# Mutating a minibinder against phosphopantetheine adenylyltransferase

The target, phosphopantetheine adenylyltransferase from Tolumonas auensis: MRQKVVFPGTFDPLTSGHFDLINRASILFDEVILAVAASPGKRPLFSLEERLALAKEVCQSLPNVTITGFSNLLIDFMKEQQATILLRGIRTGSDFEYESQLAAMYRRMMPEMEIIFLPPAEQYAFVSSTLVREIALHGGDAGQFVTPNVAEAIKAKQLQLAQS

The starting 85-residue minibinder: MIKLTLVRADGTEEEIPADDYERRSRNGAVLTISAAELDDGTVLVIALLTGKNPRVFIILSRKGSPVIRRILQVALRELEEADAQ

This is the structural model for those sequences.
């Protein structure tokens, strides 16, 4: 049976921890949709178009991974993609408690949904887009937490922000 | 008690009782599988693989789901690959 999983997030930017989970999902499932959320009301470091382009480049070696943006409700997006499997990353026990509450809500709206929770590998346990953005906005080097192409994009964004 | 299907690398199947089922590799890695049915008919499956590359798979699904079967097949393969190293 062909199995399709949706991995949603803002990915602003995509981190090495995200890529670890994407790579593991690409082994577990026949098709992976990396679903990049538009971030209304928040000022992202990267535009949706930038986040999509970076994710496509990062994942180009993984032929069963598709990068798709979405702006609607996650449940409706999953129905449009004909996907009933959701991937969530967890890093701590408190993450799991919070995610379990969200899972209960999602399953009331889509009872057929199956949810897979994966922690990142230990070396990526501390890596988050929020940490990367914080380092970048203060002029730091976040390169050890992202792939090389994302590191280059961060440097370019830092130069752009310094000129404004 | 929930029964789950493990699929081996050669395609053969084994039905297991998912009540703290355990399988150990020669190099000390352990695969533990537990499952429970929740009040709403949801099946929670936890597969824990220990060793050099520990893995946790947590699945909220339903009885007989091909997702559970696939993930357990991958978990078993990872245990067996640990023996080959």
């Amino acid at each position: 049976m062909r199995q399709k999983v949706v991995f949603p997030g803002t990915f602003d930017p995509l981190t090495s921890g995200h890529f670890d989970l994407i790579n593991r999902a690409s082994i577990l499932f026949d098709e992976v949709i990396l679903a990049v959320a538009a971030s209304p009301g928040k000022r992202p470091l990267f535009s949706l178009e930038e986040r999509l382009a970076l994710a496509k480049e990062v994942c180009q070696s993984l032929p069963n991974v598709t990068i798709t943006g979405f702006s609607n409700l996650l449940i409706d997006f999953m129905k449009e993609q004909q996907a009933t499997i959701l991937l969530r990353g967890i890093r701590t026990g408190s993450d799991f408690e919070y995610e379990s509450q969200l899972a209960a809500m999602y399953r009331r709206m889509m009872p057929e949904m199956e949810i897979i929770f994966l922690p990142p590998a230990e070396q990526y346990a501390f890596v988050s887009s929020t940490l990367v953005r914080e380092i970048a906005l203060h002029g730091g080097d976040a390169g050890q937490f992202v792939t090389p192409n994302v590191a280059e994009a961060i440097k370019a964004k830092q130069l752009q922000l310094a000129q404004s | 008690m929930i029964k789950l299907t493990l699929v081996r690398a050669d395609g053969t199947e084994e039905e297991i009782p998912a009540d703290d089922y355990e399988r150990r590799s020669r190099n000390g890695a352990v695969l533990t599988i537990s499952a429970a049915e929740l009040d709403d008919g949801t099946v929670l499956v936890i597969a824990l693989l220990t060793g050099k590359n520990p893995r946790v798979f947590i699945i909220l699904s339903r009885k007989g789901s091909p997702v559970i079967r696939r993930i357990l097949q991958v978990a078993l393969r990872e245990l067996e690959e640990a023996d080959a190293q």

The site centres on a target strand running from E114 to L118, flanked by helices bearing L28, F96, S100 and R107. The binder's sixth strand pairs with this strand, while its first helix lies against target Q3, L28 and I85. All structures and outcomes here are computed predictions, untested by experiment.

## Trial 1: S61R/P66L

How does S61R/P66L fare against the target compared with the starting design? It is predicted to fare far worse and is dropped.

Binder S61, on the pairing strand, hydrogen-bonds to target E114, and the backbone of helix residue P66 bonds to target Q3. The mutant cannot be placed reliably. Arginine might seem to suit a glutamate, but it may be too bulky here, or losing proline may disturb the helix.

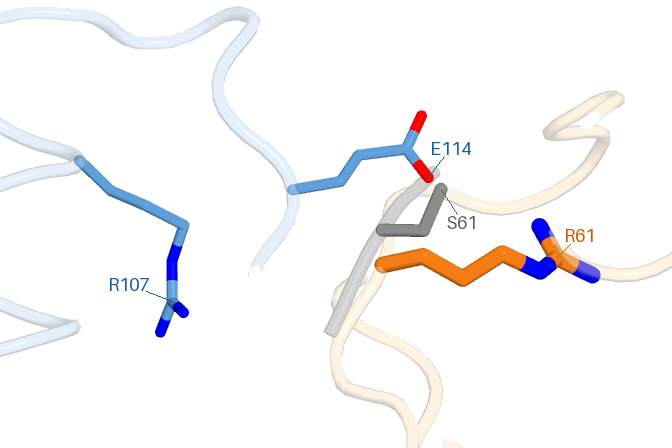
S61R beside target R107 and E114, with the old side chain gray, the new one orange and target residues blue. Here and below, any dashes link polar atoms that lie close in one sampled model; the text goes by what most predictions agree on, which may be fewer bonds.

## Trial 2: V56M/F57Q

Does V56M/F57Q make the binder–target association less stable? No, predicted stability is about the same, so the starting design remains the current lead.

On the pairing strand, binder position 56 rests against target P119 and position 57 against target L118, both before and after. These contacts seem to tolerate different side chains.

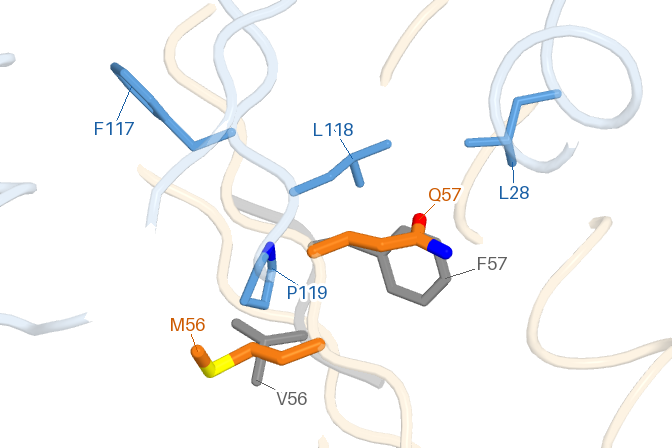
V56M/F57Q with target L28, L118 and P119.

## Trial 3: I58L/I59Y

Is binding increased, decreased or unchanged by I58L/I59Y? Predicted binding is greatly decreased, and neither mutation is kept.

Mid-strand, binder I58 touches target F96 and F117 and shares a backbone hydrogen bond with F117, while binder I59 meets target I116. No dependable complex emerges for the mutant. Isoleucine's beta-branching favors strands, so replacing both may harm the pairing as well as the fit.

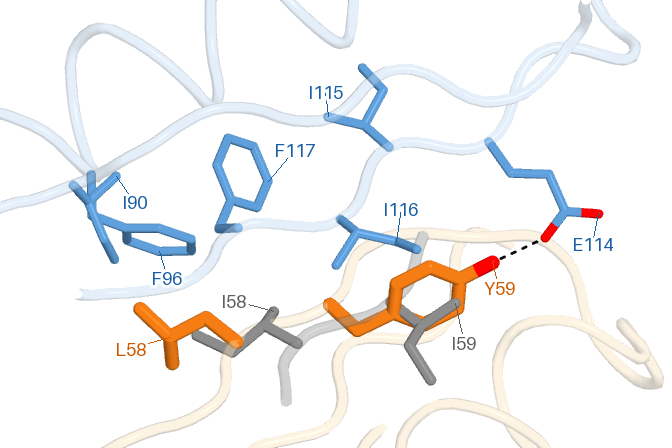
I58L/I59Y with target F96, I116 and F117.

## Trial 4: L44R/L60E

How does L44R/L60E compare with the current lead? It is predicted to fare far better and becomes the current lead.

Binder L44, on the fifth strand, has no lasting target contact, whereas R44 lies against target F96 and hydrogen-bonds to S100. On the pairing strand, E60 keeps leucine's backbone bond to target I115 and its contact with F117, adding a hydrogen bond to S100 and a salt bridge to R107. Binder D40 also bridges to R107. Supplying partners for this polar patch probably explains the gain, though neither mutation is tested alone.

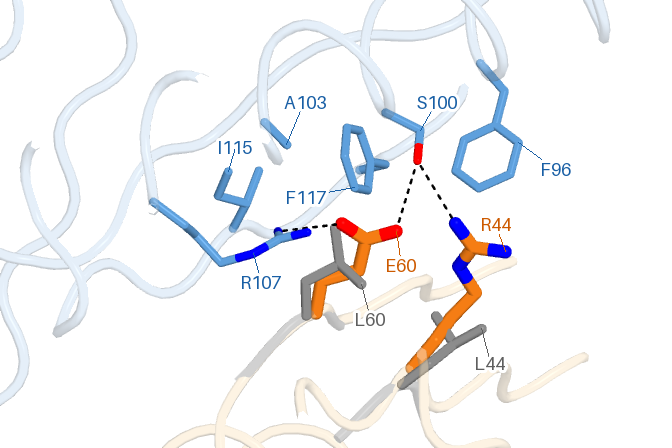
L44R/L60E with target F96, S100 and R107.

## Trial 5: D40E/S61N

Does D40E/S61N destabilize the association? Yes, the modelled association is much less stable, and the current lead stays.

Binder loop residue D40 pairs with target R107, and binder S61 with target E114. Both replacements preserve polarity, yet the mutant's placement is uncertain. The longer side chains may no longer match the spacing of their partners.

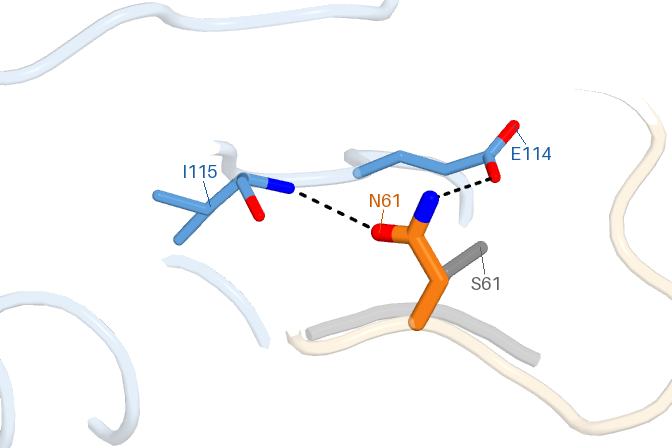
S61N with target E114 and I115.

## Trial 6: E60M/I71W

Does E60M/I71W increase binding, decrease it or leave it unchanged? Computed binding decreases sharply, so the pair is discarded.

Binder M60 retains only the backbone bond to target I115, losing S100, R107 and F117. In the helix, I71 touches target L28, but W71 merely grazes I116, F117 and L118. Binder R44 and V56 lose their contacts too. A new salt bridge from binder E78 to target R24 apparently cannot offset these losses.

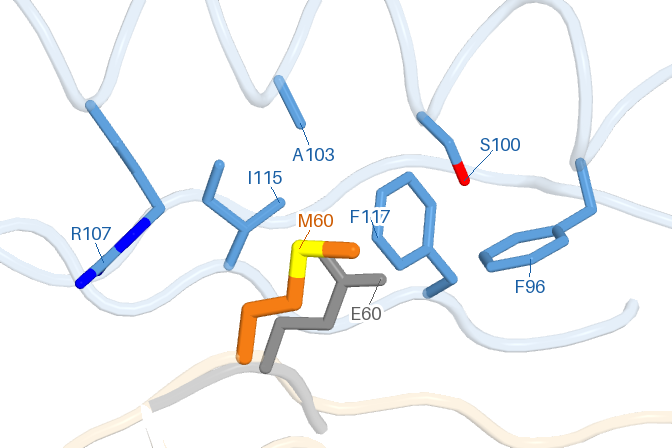
E60M with target S100, R107, I115 and F117.

## Trial 7: R44E/I58V

How does R44E/I58V fare against the target? It fares far worse in the prediction and is not retained.

Binder E44 still touches target F96 but lacks the hydrogen bond to S100. V58 keeps isoleucine's partners, while binder I71 leaves target L28. A negative charge near binder E60 may be unfavorable, and the smaller valine may fill its space less well.

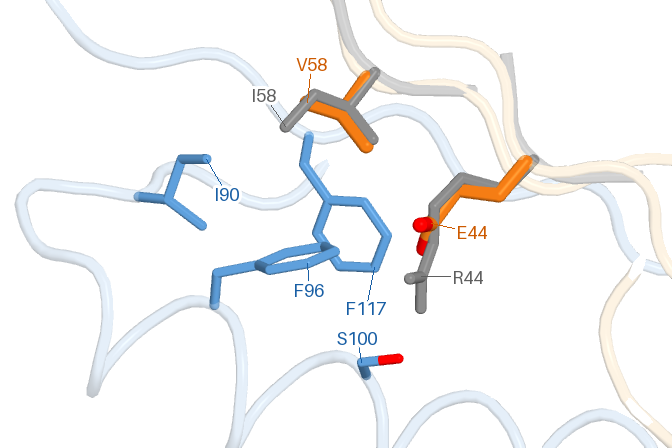
R44E/I58V with target F96, S100 and F117.

## Trial 8: E60L/R62K

Does E60L/R62K make the complex less stable? Yes, it is expected to be far less stable, and the current lead stands.

Binder L60 holds target I115 and F117 but cannot bond to S100 or R107. In the following loop, R62 forms a salt bridge with target E114, whereas K62 only brushes E112 and E114. Binder F57 gains target L118, but binder D40 and R44 lose their partners. R44 also disengages in the E60M variant, suggesting that E60 helps position it.

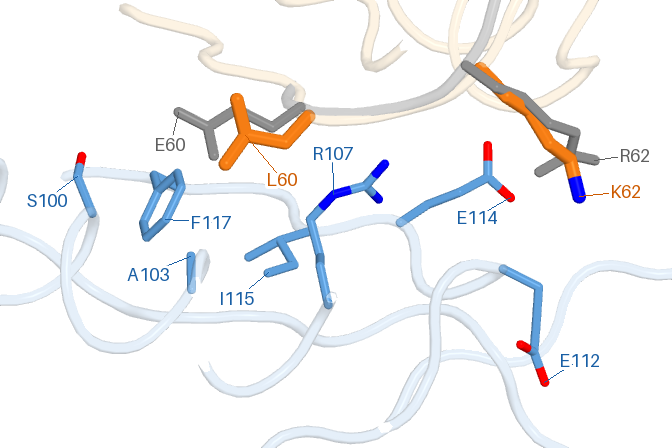
E60L/R62K with target S100, R107, E112 and E114.

## Trial 9: V56K/R70F

Is binding increased, decreased or unchanged with V56K/R70F? Predicted binding is decreased, and both mutations are set aside.

Binder K56 touches target P119 as valine does. Helix residue R70 contacts target Q3, hydrogen-bonds to the L28 backbone and forms a salt bridge with D30, while F70 simply leans on L28. Binder V67 gains target I116 as binder I71 loses L28. Giving up arginine's polar bonds is the likeliest cost.

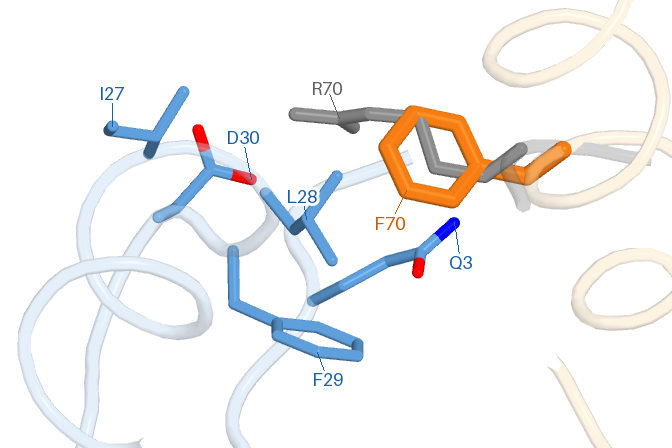
R70F with target Q3, L28 and D30.

## Trial 10: S61K/V67H

How does S61K/V67H compare with the current lead? It is predicted to do far worse and goes no further.

Binder S61 bonds to target E114, and helix residue V67 nestles against target F29, I85 and E114. The mutant has no trustworthy bound arrangement, perhaps because larger, polar side chains crowd this partly hydrophobic spot.

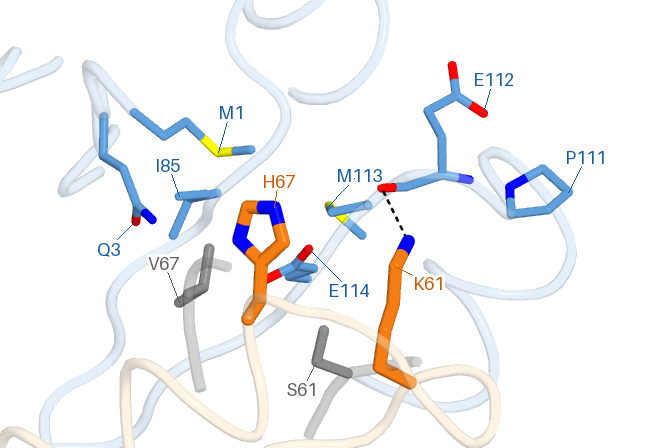
S61K/V67H with target I85 and E114.

## Trial 11: S61H/R70F

Does S61H/R70F weaken the association? Yes, computed stability falls steeply, leaving the current lead in place.

The mutations replace the binder's serine at target E114 and its arginine at target Q3, L28 and D30, and the new contacts cannot be determined. Because F70 still allows a defined complex alongside V56K, suspicion falls on the bulk of H61.

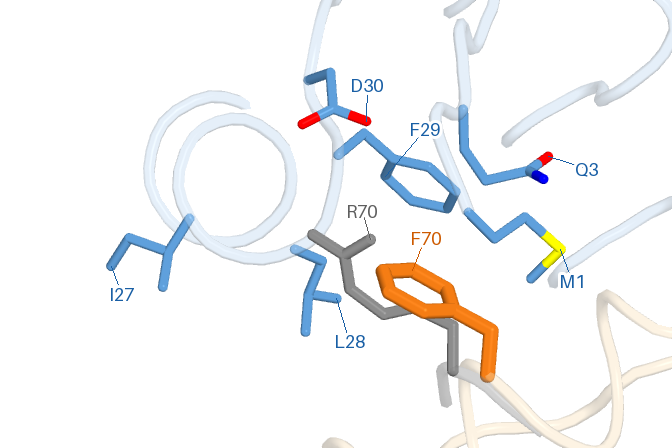
R70F with target Q3, L28, F29 and D30.

## Trial 12: L38F/R70K

Does L38F/R70K raise binding, lower it or leave it unchanged? Modelled binding is much lower, and the pair is dropped.

On the fourth strand, binder L38 skims target R107, while F38 makes no consistent contact. Binder K70 hydrogen-bonds to target Q3 and the L28 backbone but lacks the D30 salt bridge. Binder D40 loses target R107, E60 loses target S100, F57 shifts from target L28 to L118, and V67 gains target I116. Polar losses in both regions may contribute.

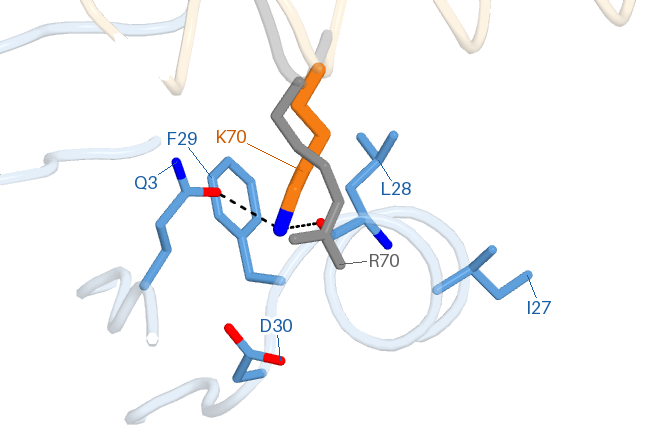
R70K with target Q3, L28 and D30.

## Trial 13: D20H/F57Y

How does D20H/F57Y fare against the target? It is predicted to fare better, and both mutations join the current lead.

Binder loop position 20 has no persistent target contact with either residue. F57 touches target L28, whereas Y57 spans L28 and L118. The longer aromatic side chain plausibly covers these leucines better, although an indirect effect of H20 remains possible.

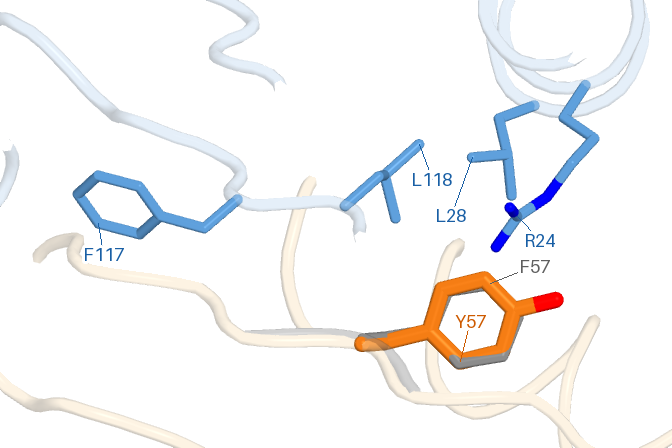
F57Y with target R24, L28 and L118.

## Trial 14: K3R/R62P

Does K3R/R62P make the association less stable? No, predicted stability is about the same, and the current lead is unchanged.

Binder position 3, on the first strand, engages the target in neither form. P62 trades the salt bridge to target E114 for packing against E112 and E114, and binder I71 regains target L28, a contact lost in the previous trial. Packing may compensate for the missing charge.

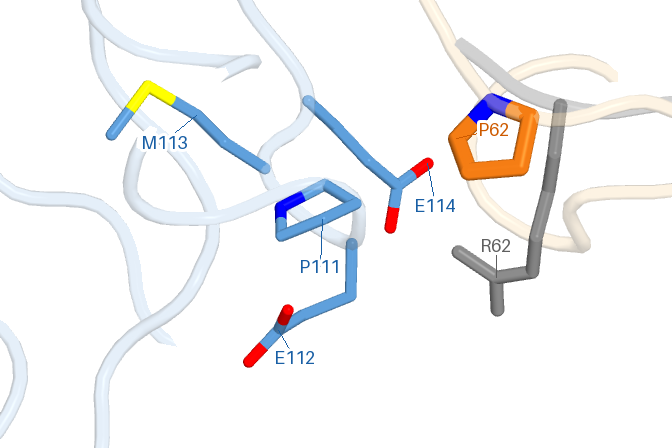
R62P with target E112 and E114.

## Trial 15: V56E/I58E

Is binding increased, decreased or unchanged by V56E/I58E? Expected binding is greatly decreased, and neither mutation is kept.

Binder V56 and I58 cover target P119, F96 and F117, and the mutant finds no convincing position. Since position 56 keeps its contact as methionine or lysine, burying E58's charge against aromatic rings seems the larger problem.

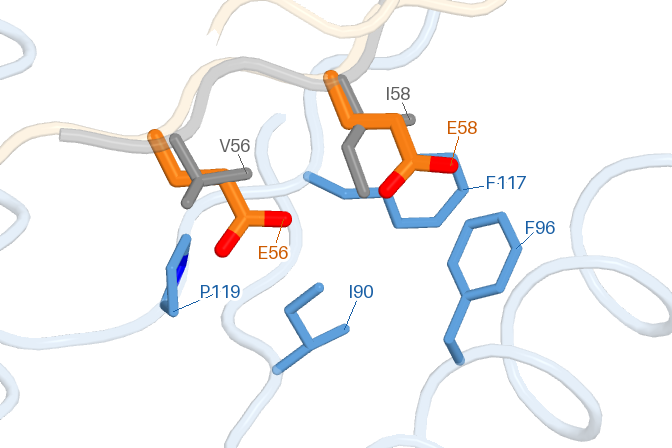
V56E/I58E with target F96, F117 and P119.

## The design with D20H/L44R/F57Y/L60E

The best design overall, predicted to be far better than the start: MIKLTLVRADGTEEEIPADHYERRSRNGAVLTISAAELDDGTVRVIALLTGKNPRVYIIESRKGSPVIRRILQVALRELEEADAQ

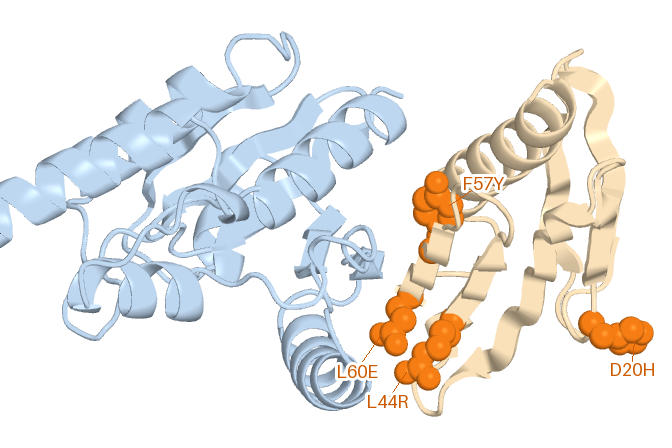
The whole complex, with the target pale blue, the binder pale orange and the D20H/L44R/F57Y/L60E side chains as orange spheres.

## What this target wants

The predictions favor a binder strand whose positions 58 and 60 pair with the backbone of target F117 and I115. Around it they favor hydrophobic binder residues I58, I59, V67 and I71, with tyrosine at 57 spanning target L28 and L118.

They also favor matched polar partners: binder R44, E60 and D40 at target S100 and R107, a small serine at 61 beside target E114, and R70 at target D30 and the L28 backbone. Binder positions 56 and 62 appear more forgiving.

Because mutations come in pairs, lessons about single positions are inferences. With that caution, the predictions argue against enlarging binder residue 61, making 60 hydrophobic, placing negative charge at 44 or 58, adding bulky rings at 59, 67 or 71, and replacing arginine at 70.